Side-chain substitutions in an antibody Fv directed at a SUI1 homolog

The target was the protein translation factor SUI1 homolog from Thermococcus sp. Bubb.Bath: MPRIVNPLDEMLFKEVLKEQQRIRVYVERARYGKLKTIIEGIDDKEFDLDDIAKKLKAKLACGGTVKKGRIELQGDHRDRIKTLLGGLGFSEELIEVE

The starting binder was an antibody Fv, made of heavy-chain and light-chain variable domains: VH: EVQLVESGGGLVQPGGSLRLSCATSGFTFSDYTMSWVRQPPGKALEWLGFIRPKKKGETTEYSASVKGRFSISRDNSQSILYLQMNTLRAEDSATYYCARIDDISEEMDYWGQGTSVTVSS VL: DIVMTQSPSSLAVSAGEKVTMSCKSSQSRLELVNLTGYLAWYQQKPGQSPKLLIYWGLIQQSGVPDRFTGSGSGTDFTLTINGVQAEDLAVYYCKQNFIGHTFGGGTKLELK

Predicted structure:
């Protein structure tokens, strides 16, 4: 199973794979009527969801966590999230904001 | 407030050496990747290299144009970034900037004012 | 290495006009790679140090006026200034950080 892997080729492959991710963004109710934004569909075996969440939390000035392959952000961020994920290299055309 | 101040520039002969310093304040220096960029008079910006923060082993990367001649180091206790320039050539004449690389954007969000280096025979 | 090509090399406009400028990367191995997440725009006013305007190809740095917008994807990117002001006189550089760091040659904005 081990192969000689060119680090540059691996970087290139992951960037192409990033554009193929089909992403759903929606809100769920949290405690006391508050909302949280859920981002799902990013393959957590290929991408570091904790790093992505860190970048989103910093830009949105919100809390959040990663659970079971989903990014959960405090608050309703549906108005900005597609642009931010696009800036991270995900295909906006494959992001469904509900 | 974040501040970066370069010093150590001047006139030097070809083949000579020079060490630039970048004194920093207003942020936790040891947490940031730091970079050097130069600009010859009237020309475009050119990235030279960076040094990663302490938590990432302070590893360095260099552009092909200076690799083997320039060396980046840091003193985290004094919050100073260094650029050691050896075997200087006329084409190394430029304004030299230090810059902080932000962990979130991975871009150079703060720059110094620059120090001038002239290599002339 | 990756080459970043900016066009035009210079342009002159009147205050209040809309300005666009182009940045294109060329590297055969990047034909399939979306560089948006690695693309930035910098502004350098006469006699000053560069200033970050746009990162991740699309996102304004804090404190940057709304008139500056980045767009594009893949290997073709555009900086737009909607309603140019006198203080926008500068050279504008794009930069990639996917493999090392490479600045474009710059676009000089002049005001009539």

Residues are numbered sequentially along each chain, without an antibody numbering scheme. All structures and binding effects were computed rather than measured.

The site was largely helical. Along one stretch, target L8, M11, L12, E15 and E19 met light-chain CDR-L1 and CDR-L3. Along another, target K54, K55 and A58 met heavy-chain CDR-H3, while light-chain CDR-L2 lay against target K55, T83, L84, G87 and L88. Each mutant was compared with the parent, meaning the best design up to that point.

1. With light-chain L32→R, the mutant was predicted to outperform the parent as a binder. This CDR-L1 position only grazed target V16, whether it held leucine or arginine, so the contacts did not explain the gain. A positive charge may have suited the nearby acidic target E15 and E19, although no salt bridge from the arginine appeared. The mutant became the parent.

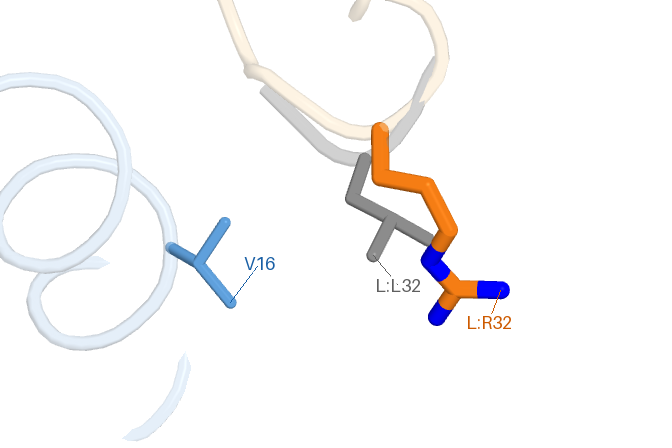
Light-chain L32→R beside target V16, with the old side chain in gray, the new one in orange and target residues in blue. Each close-up shows one of several predicted models, with close polar atoms joined by dashes; a bond that most other predictions lack is treated as absent in the text.

2. Light-chain G57→P greatly impaired predicted binding. The glycine, in CDR-L2, had no consistent target contact, yet with proline the complex could not be modelled reliably. Proline restricts the backbone where glycine leaves it free, so it may have disturbed the loop that positioned light-chain W56 against the target. Glycine was retained.

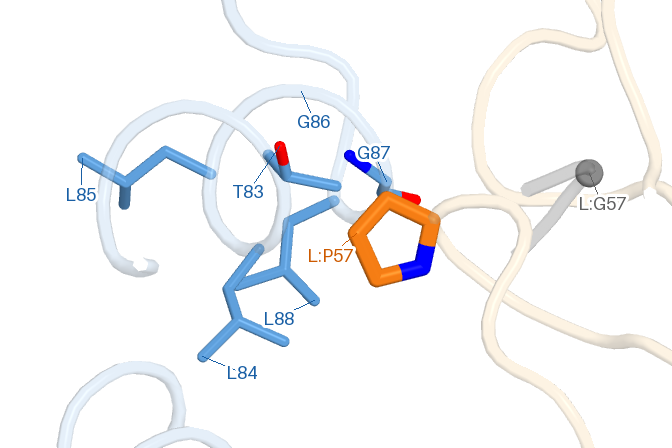
Light-chain G57→P laid onto the parent's pose, with target residues T83 through L88.

3. Under light-chain N34→Y, the computed affinity moved sharply downward. The CDR-L1 asparagine had rested against target E19 and formed a hydrogen bond with it, whereas the mutant had no dependable bound arrangement. Tyrosine can also donate a hydrogen bond, but its hydroxyl lies beyond a large ring and was probably ill placed to replace the short amide. The parent was kept.

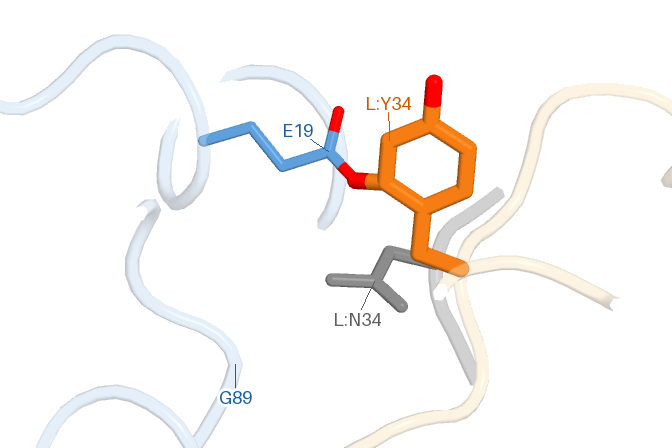
Light-chain N34→Y with target E19 and G89.

4. Against heavy-chain D103→S, the parent was predicted to be much the better binder. The aspartate in CDR-H3 had formed a salt bridge with target K54, and the serine mutant could not be placed on the target with confidence. Serine is polar but shorter and uncharged, which suggested that the lysine needed an opposite charge within reach. Aspartate stayed.

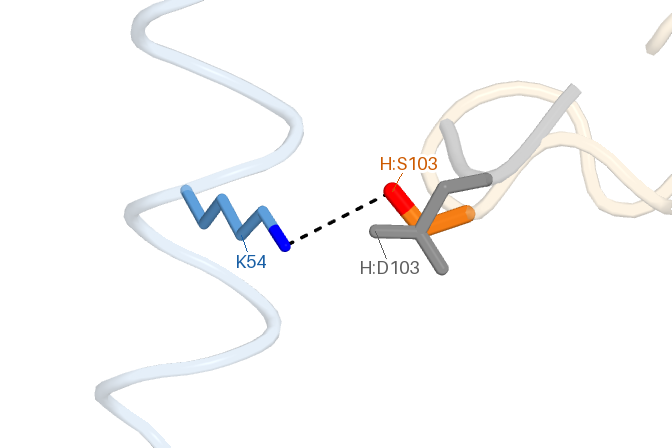
Heavy-chain D103→S with target K54.

5. Light-chain V33→Y weakened binding in the prediction. Valine at this CDR-L1 position had nestled against target L12 and E15, while the position of the tyrosine mutant on the target was uncertain. A space suited to a small branched side chain may have had little room for an aromatic ring. The substitution was dropped.

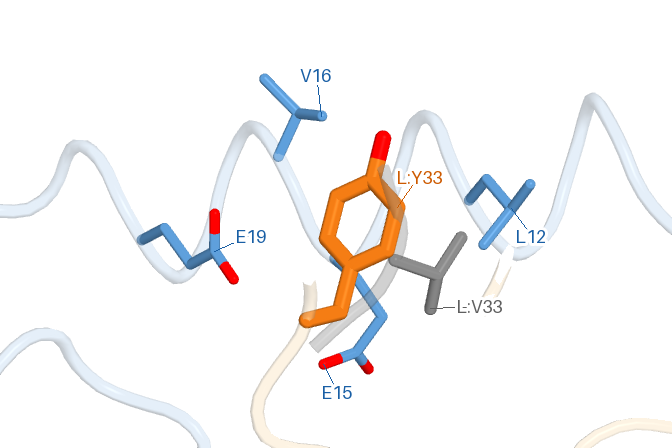
Light-chain V33→Y with target L12, E15, V16 and E19.

6. Under light-chain F98→R, the predicted affinity fell steeply. The phenylalanine in CDR-L3 had covered target M11, L12 and E15, and no reliable complex emerged with arginine. Although arginine might in principle pair with the glutamate, its charged tip was probably a poor replacement for a ring lying on methionine and leucine. Phenylalanine was retained.

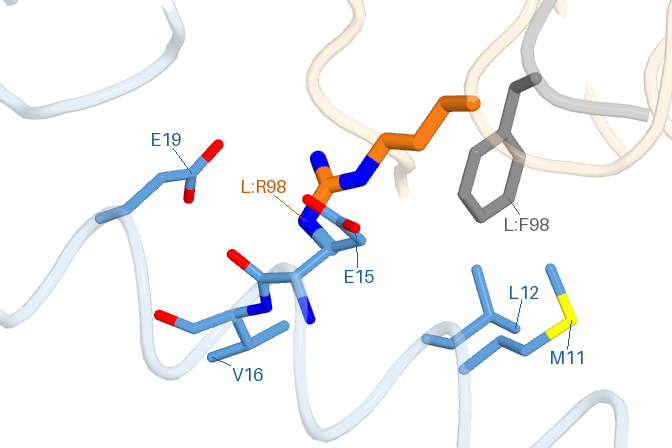
Light-chain F98→R with target M11, L12, E15, V16 and E19.

7. With light-chain R29→H, the parent was expected to remain the better binder. In the parent, this CDR-L1 arginine lay along target L8 and L12 and formed a salt bridge with target D9. Histidine kept only the contact with L12. Being shorter and mostly neutral, it apparently could supply neither the reach nor the charge of arginine. The parent was unchanged.

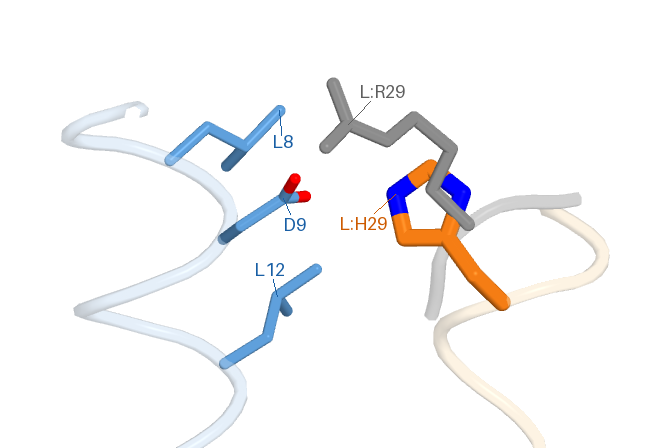
Light-chain R29→H with target L8, D9 and L12.

8. Light-chain Y38→H improved predicted binding. Both residues at this CDR-L1 position pressed against target E15 and hydrogen-bonded to it, so the gain did not come from a new kind of contact. The smaller imidazole ring may have met the carboxylate with better geometry, but the contacts left the cause open. The mutant, now carrying light-chain R32 and H38, became the parent.

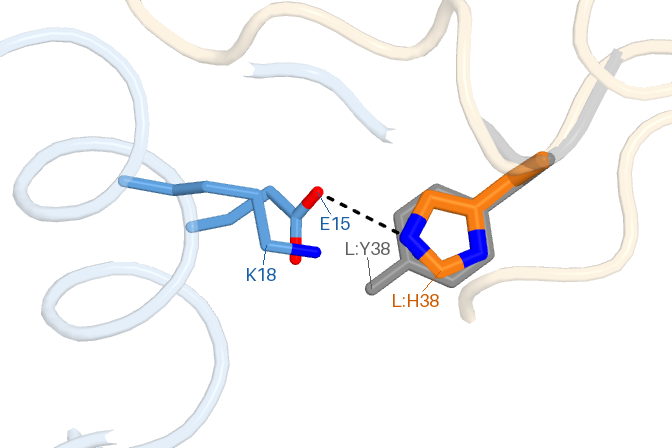
Light-chain Y38→H with target E15 and K18.

9. Under light-chain V33→N, the modelled affinity dropped markedly. Where valine had fitted against target L12 and E15, asparagine only brushed L12. Light-chain R32 gained a salt bridge with target E19, but this evidently did not compensate. Since both a bulky ring and a polar side chain close to valine in size had fared worse, the position seemed to favor a compact, nonpolar residue. Valine stayed.

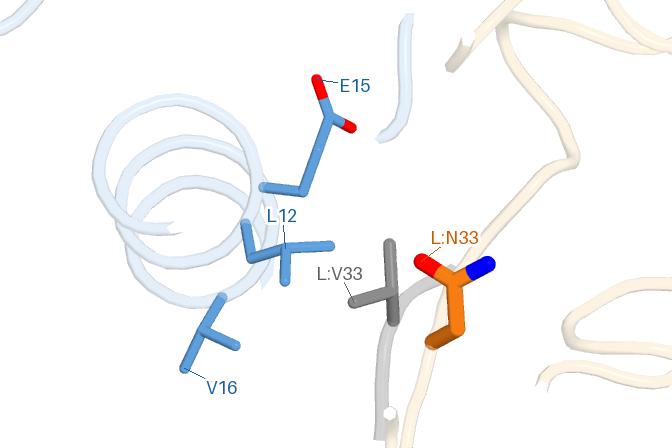
Light-chain V33→N with target L12, E15 and V16.

10. With heavy-chain I104→E, the mutant was predicted to fall far behind the parent. The CDR-H3 isoleucine had lain against target K54, K55 and A58, and the glutamate mutant gave no trustworthy binding mode. The lysines might seem to invite an acid, but much of a lysine side chain is hydrocarbon. Together with the alanine, these stems probably formed a nonpolar seat unsuited to a carboxylate. The substitution was discarded.

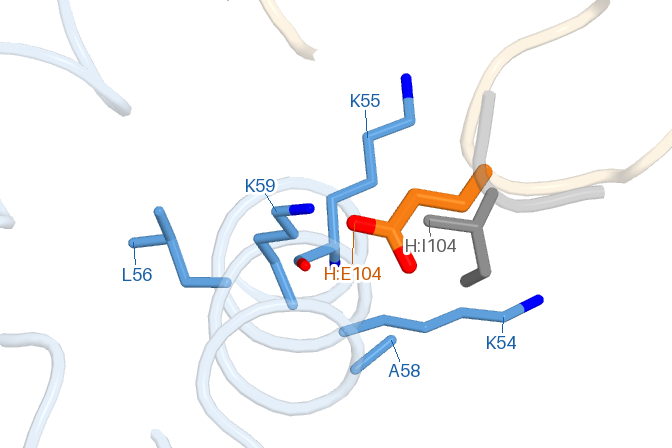
Heavy-chain I104→E laid onto the parent's pose, with target K54, K55, L56, A58 and K59.

11. Light-chain I99→P reduced the computed binding strength. Proline, like isoleucine, contacted target L8 from CDR-L3, but other contacts shifted. Light-chain Y55, in the framework, gained a hydrogen bond and packing with target K59, which light-chain W56 now also touched. Meanwhile, light-chain R29 lost target L12 and light-chain I59 lost target K59. The rigid proline may have altered how the Fv sat, though no single change clearly accounted for the decline. Isoleucine was kept.

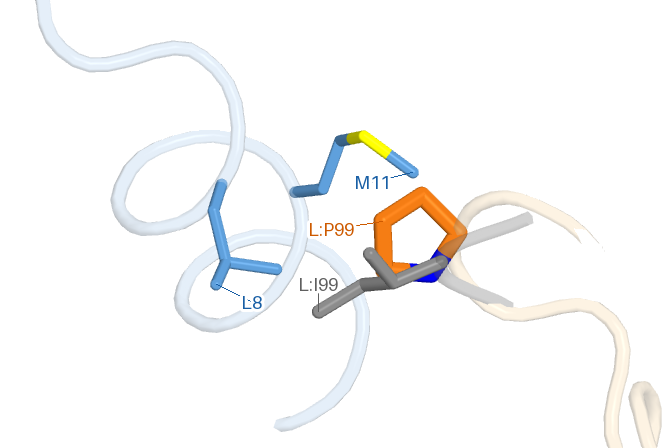
Light-chain I99→P with target L8 and M11.

12. Under heavy-chain I104→W, the predicted affinity moved far downward. The isoleucine's fit against target K54, K55 and A58 gave way to a complex that could not be confidently modelled. Tryptophan is hydrophobic but much larger. Taken with the glutamate mutant, this suggested that the seat required both nonpolar character and moderate size. The parent was retained.

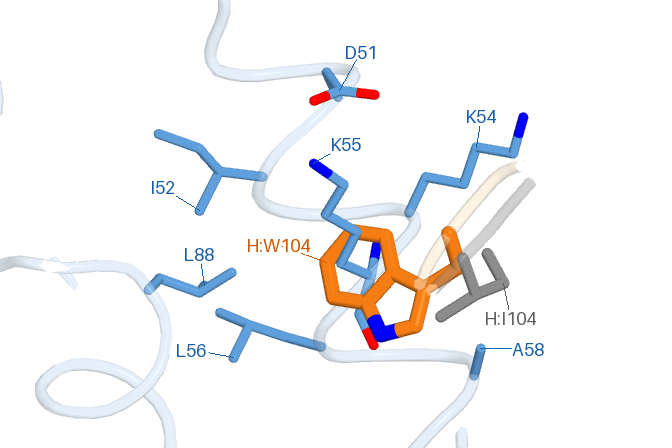
Heavy-chain I104→W laid onto the parent's pose, with target D51, I52, K54, K55, L56, A58 and L88.

13. Against light-chain R29→L, the parent was computed to be by far the stronger binder. Arginine had combined packing on target L8 and L12 with the salt bridge to target D9, whereas leucine left the bound arrangement unresolved. Hydrophobicity alone thus appeared insufficient beside the target's leucines. As with histidine, the likely shortcoming was the loss of a long side chain with a positive tip. Arginine stayed.

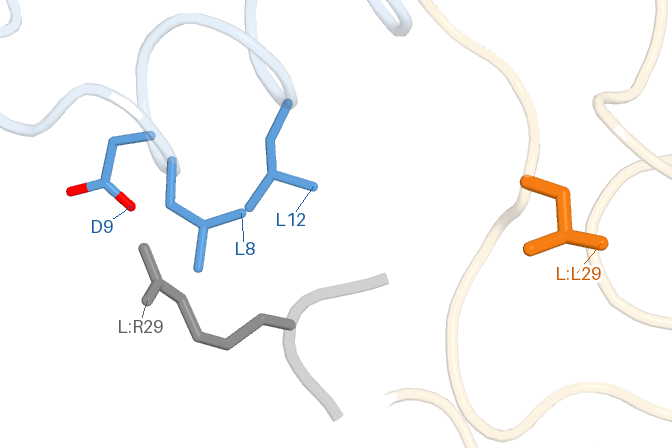
Light-chain R29→L laid onto the parent's pose, with target L8, D9 and L12.

14. Light-chain I59→V was predicted to impair binding. This CDR-L2 isoleucine had touched target T83 and L84 in the starting design but rested on target K59 in the current parent. Valine preserved that contact, while light-chain R29 lost its hold on target L12. Removing a methylene group may have loosened the fit, although the link to the change in CDR-L1 was unclear. The mutant was set aside.

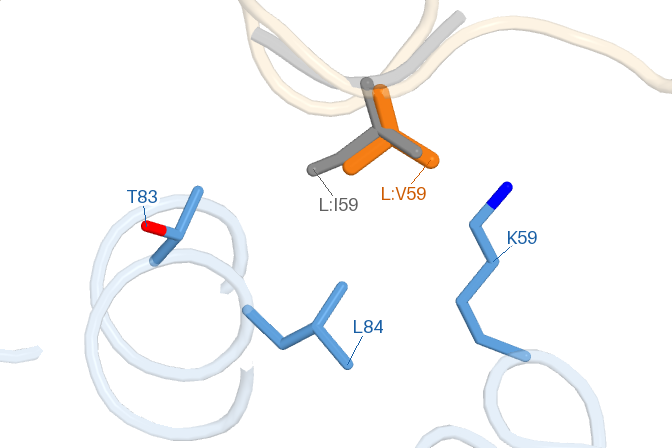
Light-chain I59→V with target K59, T83 and L84.

15. Under light-chain T36→S, the expected affinity declined. The CDR-L1 threonine had sat against target G87, whereas serine only skimmed target G86 and G87. Light-chain R29 also lost contact with target L12, and light-chain V33 with target E15. Glycine leaves the target backbone exposed, and the methyl group of threonine probably filled the space above it and helped to steady the loop. Threonine was retained.

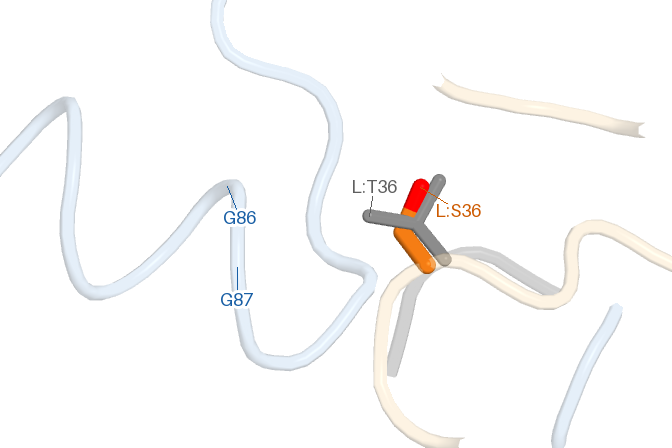
Light-chain T36→S with target G86 and G87.

16. With light-chain L58→K, the mutant was predicted to bind better than the parent. Leucine at this CDR-L2 position had made only glancing contact with target T83, G86 and G87. Lysine lay against T83 and G86 and extended to a salt bridge with target E92, in a loop. Its hydrocarbon stem and charged tip probably both helped, turning a marginal position into a working part of the interface. The substitution was carried forward.

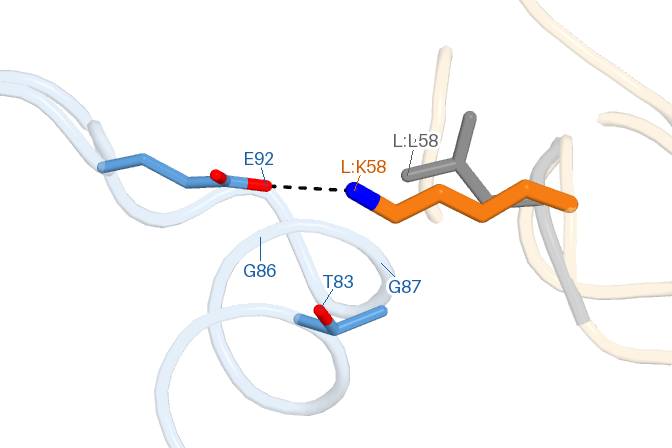
Light-chain L58→K with target T83, G86, G87 and E92.

The best design overall carried light-chain L32→R, Y38→H and L58→K, with the heavy chain unaltered. It was predicted to bind far better than the starting Fv, and its interface was modelled with confidence.

Its sequence was: VH: EVQLVESGGGLVQPGGSLRLSCATSGFTFSDYTMSWVRQPPGKALEWLGFIRPKKKGETTEYSASVKGRFSISRDNSQSILYLQMNTLRAEDSATYYCARIDDISEEMDYWGQGTSVTVSS VL: DIVMTQSPSSLAVSAGEKVTMSCKSSQSRLERVNLTGHLAWYQQKPGQSPKLLIYWGKIQQSGVPDRFTGSGSGTDFTLTINGVQAEDLAVYYCKQNFIGHTFGGGTKLELK

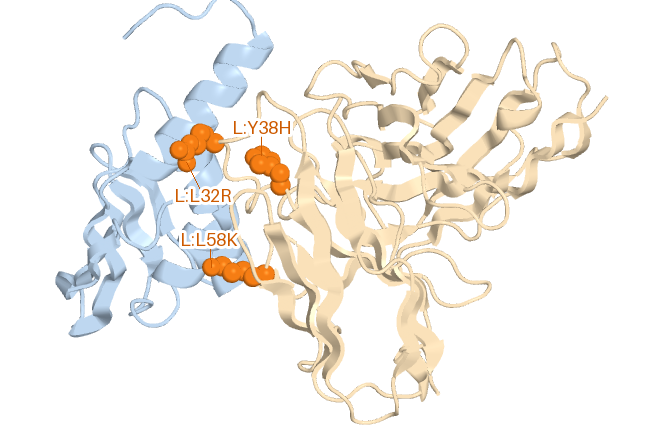
The whole final complex, with the target in pale blue, the binder in pale orange and the side chains that differ from the start as orange spheres.

For this target, the predictions favored nonpolar side chains of well-matched size, bordered by polar and charged partners. Target L8, M11 and L12 were best served by an aromatic ring at light-chain 98, isoleucine at 99 and a compact valine nearby at 33. Target E15 and E19 suited hydrogen bonds from light-chain H38 and N34. Arginine was preferred at light-chain 29 and 32, although the final model showed R29 only against target L8, without its earlier salt bridge, and the benefit of R32 remained unexplained.

Around target K54, K55 and A58, the predictions favored a medium-sized aliphatic residue at heavy-chain 104 and an acid at 103. Heavy-chain E106 paired with target K55, and light-chain W56 covered target K55, G87 and L88, but neither was varied. Light-chain I59 suited target K59, and light-chain K58 supplied a long, positive side chain for target E92. Target G87 favored the close approach of light-chain T36 and formed a backbone hydrogen bond with light-chain G37.

The changes to avoid, by these predictions, were charged or polar groups on the nonpolar seats, larger rings at light-chain 33 and 34 or heavy-chain 104, and proline at light-chain 57 or 99. Removing the charge at heavy-chain 103 or light-chain 29 was also disfavored, as was even modest trimming of light-chain T36 or I59.